Biochemist: The target is a DUF6129 domain-containing protein from Pseudomonadota, possibly just one domain of it: MISPERIAEVAAVVVAAGLSEETLARLRTDFADLHFTYCSDDDVGEREPAYAIPGCNIYLIDGSGHCLAFTNDPEVATGLVLAAVDDEI

The starting binder is a nanobody, numbered sequentially along its chain: QVQLQESGGGVVGPGGSLRLACAFSGRTDRIGLFAWFRQTPGEERDFVAAIFNSVPVTSYGDFVEGRFTITRDNAKNTVNLQMNFLKPEDTADYYCAAAWVGRGSRNKFYWGQGTQVTVSS

Backbone model:
Amino acid sequence: MISPERIAEVAAVVVAAGLSEETLARLRTDFADLHFTYCSDDDVGEREPAYAIPGCNIYLIDGSGHCLAFTNDPEVATGLVLAAVDDEI
Amino acid sequence: QVQLQESGGGVVGPGGSLRLACAFSGRTDRIGLFAWFRQTPGEERDFVAAIFNSVPVTSYGDFVEGRFTITRDNAKNTVNLQMNFLKPEDTADYYCAAAWVGRGSRNKFYWGQGTQVTVSS
């Protein structure tokens, strides 16, 4: 379960620091109960993001099974995909 | 669709205070994030602060060091930046920005015109 407040807290770190390996390390430390995956949004396909901010689409994942799976249900979500969006600032 | 107008900039001595305001109007029902950025000529915009609309989340750039506070006044349709203990390195153009956030949102900031803050001894 990932609350809207938790998603916004993650998003706030990304907005402030940008999307980078350093930012991911910070997120994994500060949100140790969540799984984080970083990729290009091009690798996600035609999925609608659960939360979008400038430069980053955020998707929910459920890692409770044997494999990570995308989910639209925040109640079952155990992690986030942070997908870089190449927009022309 | 969204209009942002900054005010409150000016000249102040070191250690002084200023309060910036960002008046917003237009289609703000989907705006979920307001932010302040600053920029010195020839440099990229630097993140200052952000406030989320529907949850009690704020964020600050590391250089803020507890000196600035972002707030939202829904009665006046403003987002404010209280700036205390100002230093010469805080001299910059300060920009208000807004973003749609959440499902189906655009992935860019909408920007105001900027307000100059000058901190000089």

Where do they meet?

Structural biologist: The nanobody's CDR2 and framework F47 lie against a target helix running through A8, A12 and V15. CDR3 covers the target's strand residues Y51 to I53, the following loop at P54, and N57. Every structure and binding outcome we discuss is computed, not measured. Each step is compared with the incumbent, the best design so far.

Biochemist: Does L33N/S105A impair binding to the target?

Structural biologist: Yes, severely, in the prediction. In CDR1, L33 grazes target V15 and P54, while S105 in CDR3 grazes target A52. The variant has no reliable docked structure, and such light contacts don't explain why or identify the mutation responsible.

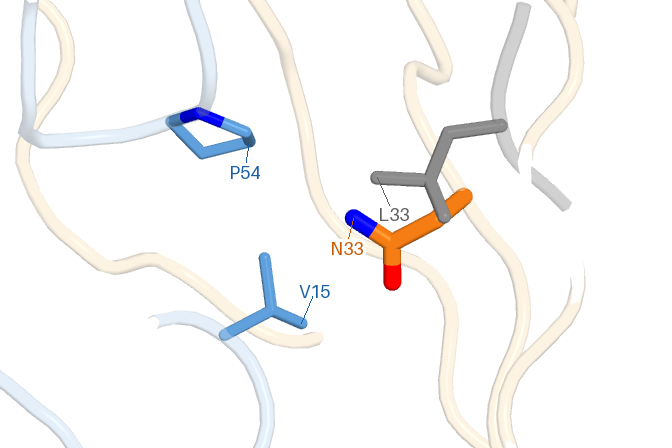
L33N near target V15 and P54, with the old side chain gray, the new one orange and target residues blue. Each close-up shows one of several predicted models, with close polar atoms joined by dashes; only those that persist from model to model count as bonds in the text.

Biochemist: What's the verdict on N107R?

Structural biologist: Favorable: stronger predicted binding, making this the incumbent. In CDR3, N107 hydrogen-bonds to target N57 and the backbone of I53 and C56, and touches V85. Arginine keeps all that and adds a salt bridge to target D87, plausibly thanks to its reach and charge. The pose also shifts, pairing binder R30 with target E48.

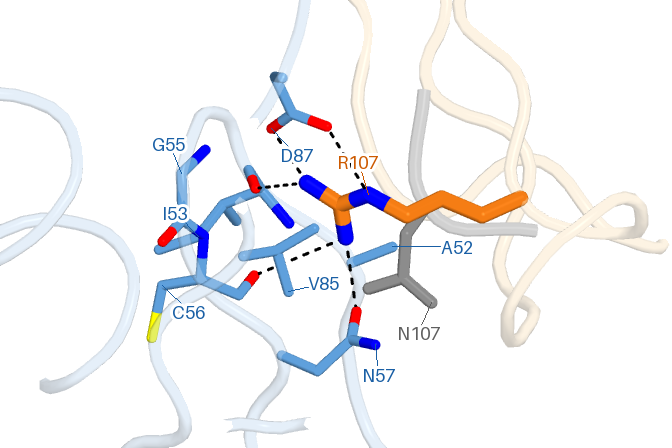
N107R with target I53, C56, N57, V85 and D87, the old binder laid onto the new pose.

Biochemist: Will the target be bound less tightly after F52L?

Structural biologist: Yes, far less tightly, by prediction. This CDR2 phenylalanine rests against target A8, A11, A12 and Y51, bridging helix and strand. With leucine, the complex cannot be placed with confidence. In this design, the smaller side chain may leave too little hydrophobic contact.

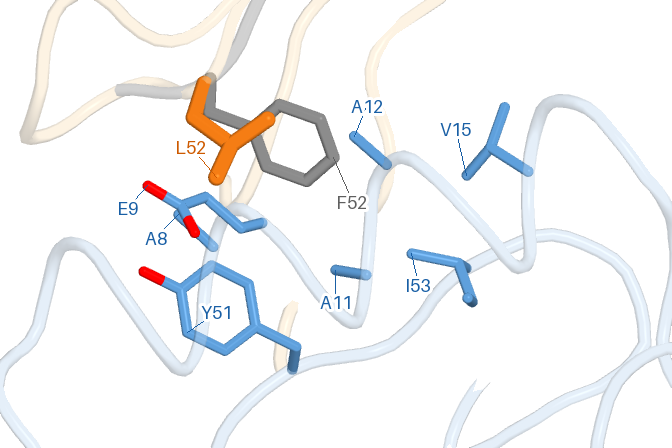
F52L among target A8, A11, A12 and Y51.

Biochemist: Does A99F leave affinity intact?

Structural biologist: Yes, predicted affinity is about the same, so the incumbent stays. In CDR3, A99 only brushes target A52, whereas phenylalanine covers A52, I53 and P54. But binder R30 loses its salt bridge and V101 leaves target P49 and Y51, perhaps cancelling the gain.

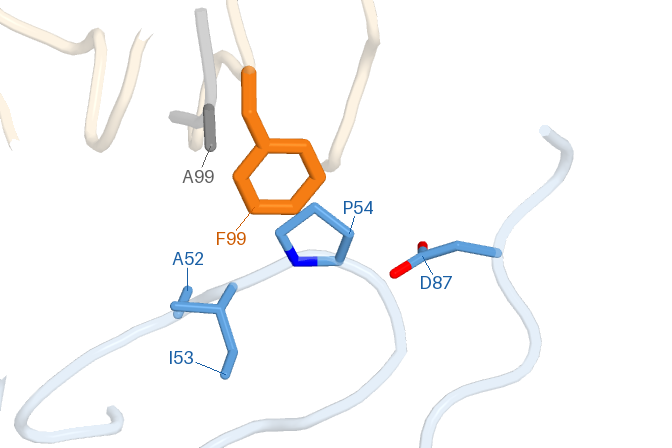
A99F beside target A52, I53, P54 and D87.

Biochemist: Would L33D/N53P outcompete the incumbent?

Structural biologist: No, it is expected to lose. L33 now sits against target I53, and aspartate only skims that nonpolar patch, where a charge is probably unwelcome. Binder position 53 in CDR2 grazes target Y51 either way, though proline could strain the loop. Either mutation might be responsible.

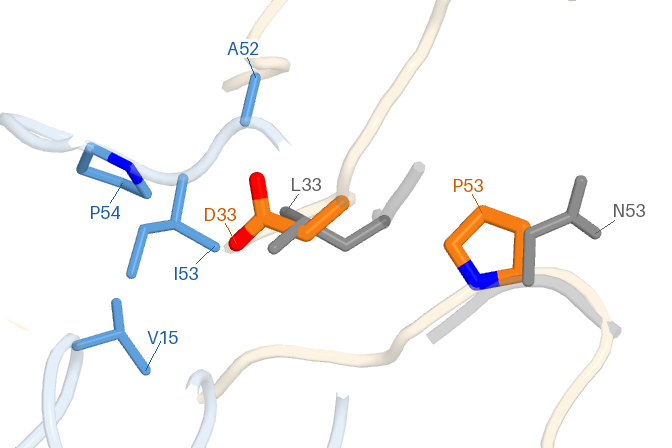
L33D/N53P near target V15, A52, I53 and P54.

Biochemist: Is binding lost with G32T/F52L?

Structural biologist: Yes, modelled binding declines sharply. Where G32 in CDR1 hardly reaches target Y51, threonine hydrogen-bonds with Y51 and the A52 backbone. However, L52 gives up target A12, the pose shifts, and binder V101 loses target P49 and Y51. The new bonds evidently don't rescue leucine here.

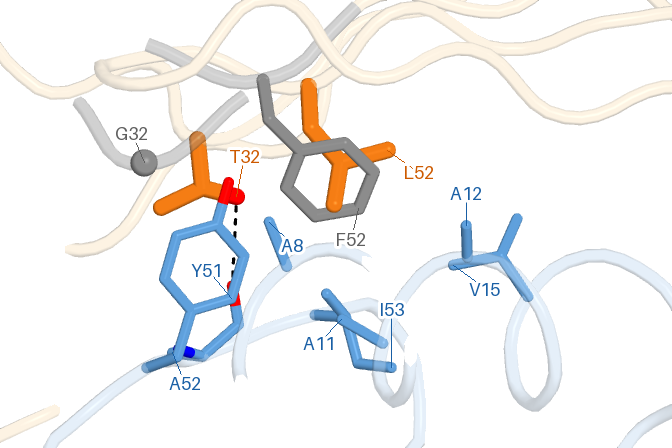
G32T/F52L with target A8, A11, A12, Y51 and A52.

Biochemist: Does F52Y impair binding?

Structural biologist: Yes, the predicted loss is large, and no trustworthy pose emerges. Tyrosine keeps the ring but adds a hydroxyl, which may find neither room nor a partner among target A8, A11 and A12.

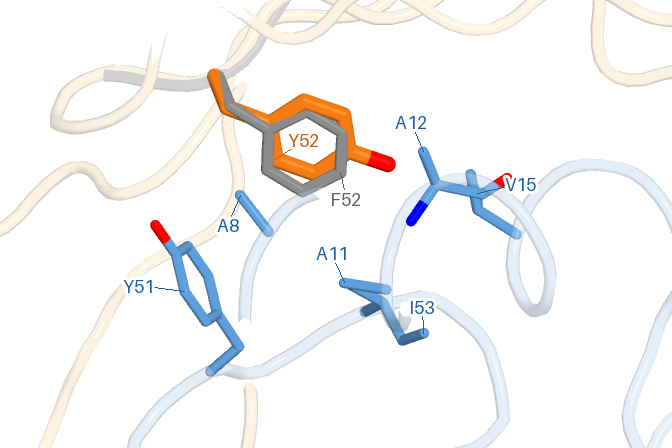
F52Y near target A8, A11, A12 and Y51, the variant laid onto the earlier design's pose.

Biochemist: How does R103V fare?

Structural biologist: Indifferently: no real change in computed binding, and it isn't kept. R103 in CDR3 forms a salt bridge with target D41, hydrogen-bonds to Y59 and the backbone of D41 and G45, and touches P49. Valine makes no lasting contact. That network looks dispensable, perhaps because water competes for those polar groups.

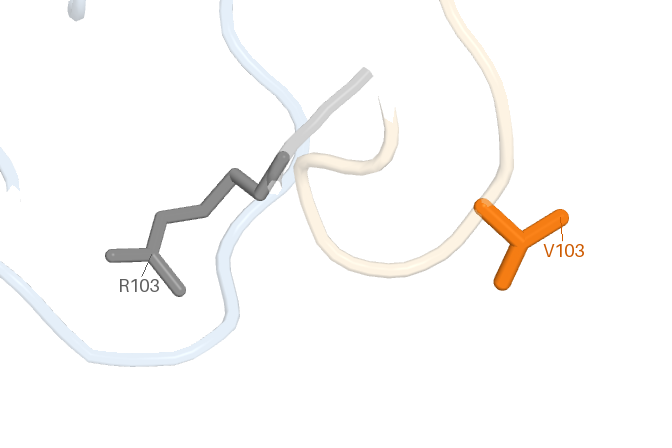
R103V, the old binder laid onto the new pose, with no target residue close enough to draw.

Biochemist: Is the target held less tightly after G102E?

Structural biologist: Yes, much less tightly in the model. This CDR3 glycine lies close to target E48, P49, A52 and N57. Glutamate only brushes E48, while binder V101 loses target Y51 and R103 loses D41. Crowding or repulsion from target E48 may displace the loop in this design.

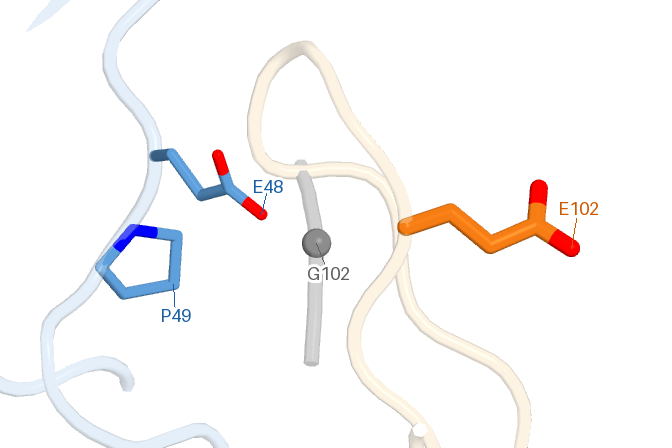
G102E beside target E48 and P49.

Biochemist: Does affinity stay intact with G32T/A99F?

Structural biologist: Predicted affinity actually increases, and the pair joins N107R in the incumbent. Unlike glycine, T32 nestles against target Y51 and A52, bonding through its own backbone to Y51 and also to the A52 backbone. F99 extends over target I53, P54 and D87. Since A99F alone was neutral, threonine appears to supply the gain in its company, perhaps by securing the strand.

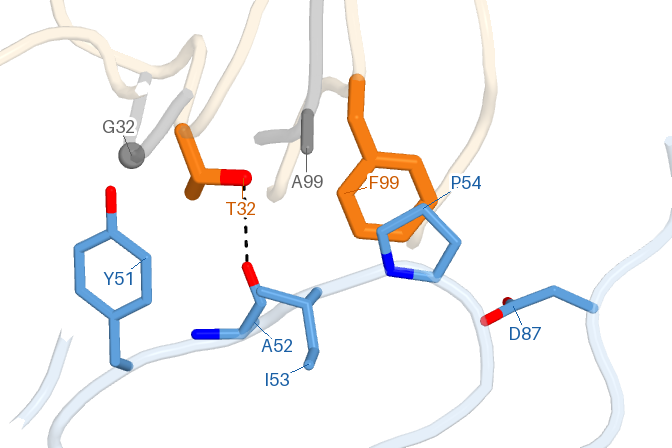
G32T/A99F against target Y51, A52, I53, P54 and D87.

Biochemist: Would F52L outcompete this incumbent?

Structural biologist: Yes, plausibly: it is predicted to bind better and takes over. Leucine keeps target A8 and Y51 and gives up A11, A12 and I53, while the backbone of binder N53 gains a hydrogen bond to target Y51. That bond also appeared with G32T/F52L, so it cannot be the whole explanation. The only sequence difference from that variant is F99, whose hold on the target may let a smaller residue work at 52.

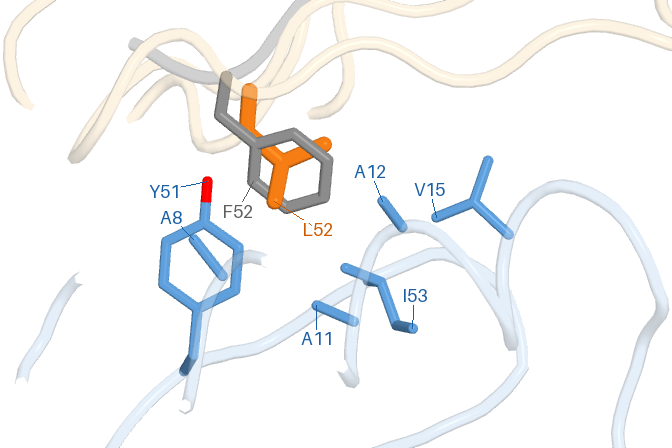
F52L with target A8, A11, A12, Y51 and I53.

Biochemist: Is binding lost with R107M?

Structural biologist: Yes, predicted binding falls steeply, leaving no credible pose. Methionine is long and flexible, but cannot reproduce arginine's hydrogen bonds to target N57 and the I53 backbone, or its salt bridge to D87. Length alone seems insufficient.

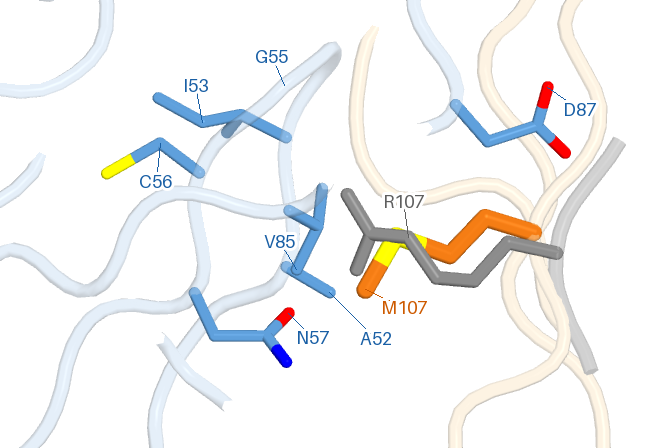
R107M near target I53, N57, V85 and D87.

Biochemist: Does V57Y/R107M impair binding?

Structural biologist: Yes, heavily, according to the prediction, and the docking is again uncertain. V57 in CDR2 touches target A8, where tyrosine would add bulk. But R107M does comparable damage alone, so we learn little about V57Y.

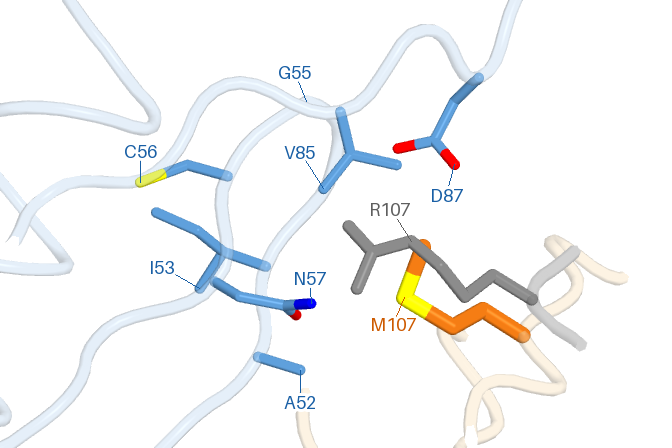
R107M near target I53, N57, V85 and D87, the variant laid onto the earlier design's pose.

Biochemist: What's the call on R107K?

Structural biologist: Unfavorable: much weaker predicted binding. Lysine keeps the salt bridge to target D87 and the bond to N57, but loses V85 and the I53 backbone. Charge alone apparently isn't enough. Arginine's broad guanidinium group can engage several partners at once, and even the original asparagine reached that backbone.

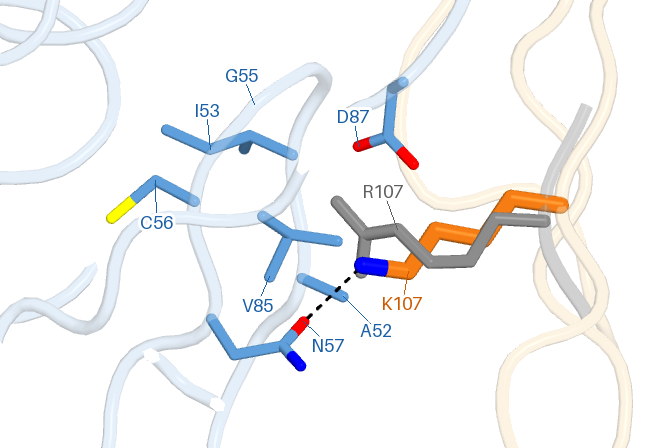
R107K with target I53, N57, V85 and D87.

Biochemist: Will K108R/F109W loosen the grip on the target?

Structural biologist: No, the modelled grip is about equally tight, and the incumbent stands. In CDR3, position 108 has no consistent target contact with either residue. W109 keeps phenylalanine's contact with target P54 and also reaches I89, without evident benefit.

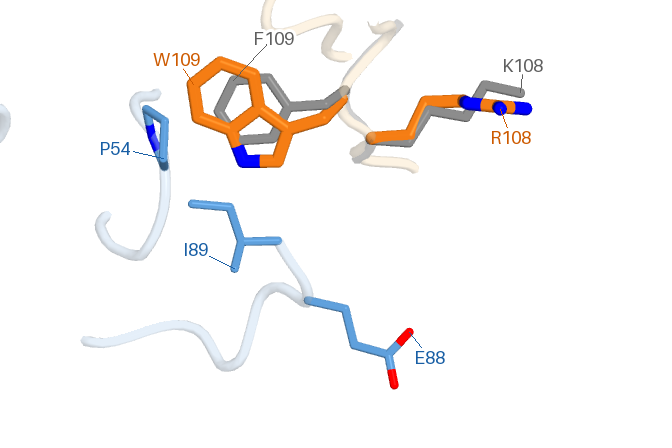
K108R/F109W near target P54, E88 and I89.

Biochemist: Is affinity intact after T32W/S54E?

Structural biologist: No, predicted affinity drops a long way. Tryptophan still touches target Y51 and A52 but loses threonine's hydrogen bonds. In CDR2, S54 rests against target Y51, whereas glutamate finds no stable partner. Both changes could loosen the hold on the strand, and their effects can't be separated.

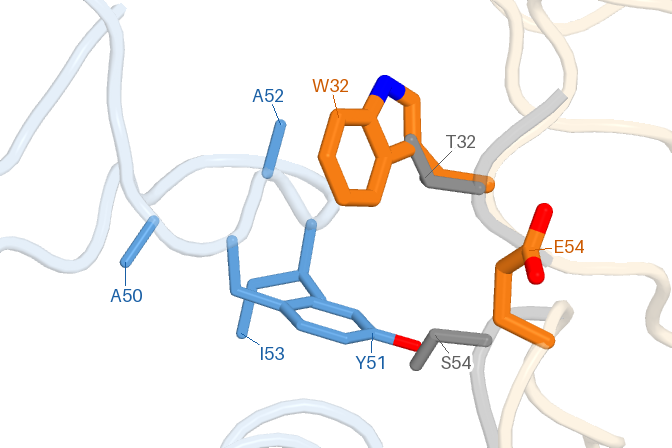
T32W/S54E beside target A50, Y51, A52 and I53.

Biochemist: Would F109V beat the incumbent?

Structural biologist: No, it is predicted to bind more weakly. Valine loses target P54 and only skims E88 and I89. Proline rings stack well against aromatics, which would explain why both phenylalanine and tryptophan serve here.

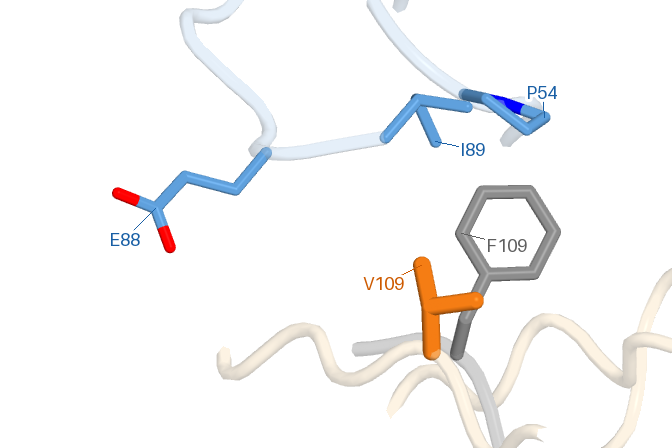
F109V near target P54, E88 and I89.

Biochemist: Does G102D/K108R cost any binding?

Structural biologist: No, computed binding is preserved, with no gain to carry forward. Neither position holds a steady target contact, before or after. G102E hurt in an earlier design where the glycine lay near the target, so this tolerance may reflect the loop's changed surroundings or aspartate's shorter reach.

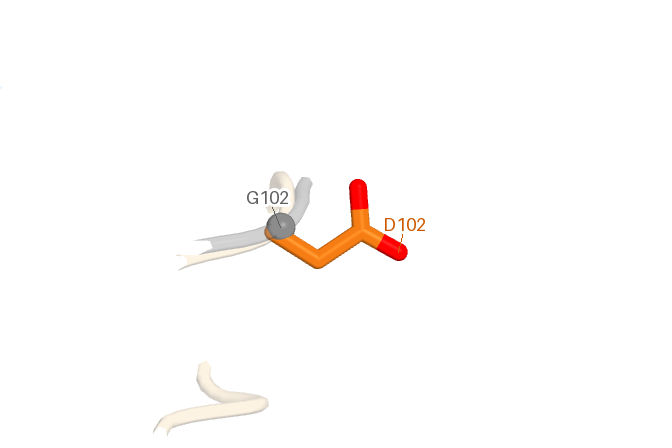
G102D, with no target residue close enough to draw.

Biochemist: Does L52T/S59L impair binding?

Structural biologist: Yes, the predicted penalty is large. T52 keeps target Y51 but loses A8. In CDR2, S59 hydrogen-bonds to the target A12 backbone; leucine trades that bond for contact with V15, and binder F47 loses target V15 and A16. The hold on the helix seems to weaken, though neither mutation can be singled out.

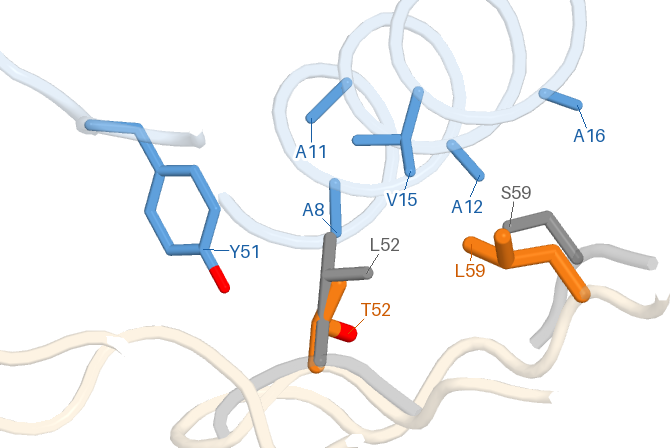
L52T/S59L along target A8, A12, V15, A16 and Y51.

Biochemist: Which design comes out best overall?

Structural biologist: The one carrying G32T/F52L/A99F/N107R. It is predicted to bind far better than the start, with a confidently modelled interface: QVQLQESGGGVVGPGGSLRLACAFSGRTDRITLFAWFRQTPGEERDFVAAILNSVPVTSYGDFVEGRFTITRDNAKNTVNLQMNFLKPEDTADYYCAAFWVGRGSRRKFYWGQGTQVTVSS

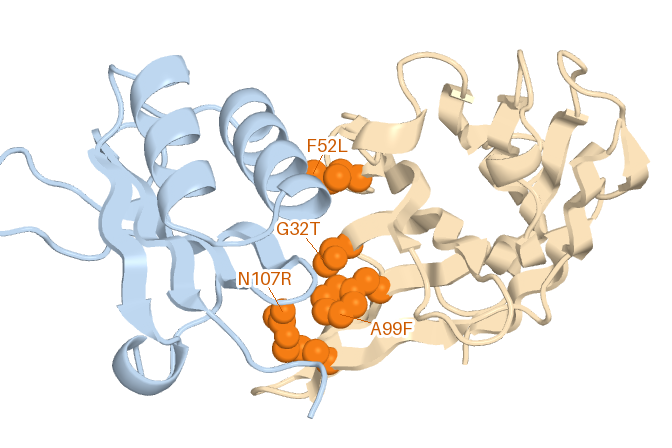
The final complex, with the target pale blue, the binder pale orange and side chains that differ from the start as orange spheres.

Biochemist: So what does this target want from a binder?

Structural biologist: The predictions favor arginine at binder position 107, joining target D87, N57 and the I53 backbone. They favor a small hydrogen-bonding threonine at 32 against target Y51 and A52, together with phenylalanine at 99 over target I53 and P54. Binder L33 and an aromatic at 109 complete the nonpolar cover around that proline.

On the helix side, position 52 does best with a hydrophobic residue: phenylalanine at first, leucine once both T32 and F99 are present. Binder F47 and S59 also hold the helix, though neither is tested alone. Position 108 looks tolerant, as does 103 in the design where it is changed.

The predictions argue against methionine or lysine at 107, tyrosine at 52, valine at 109, and glutamate at 102 when it lies near target E48. Polar residues at 33 and a bulky one at 32 are suspect, but appear only in paired mutations. Above all, judge each mutation in its context, since the same one can hurt one design and help another.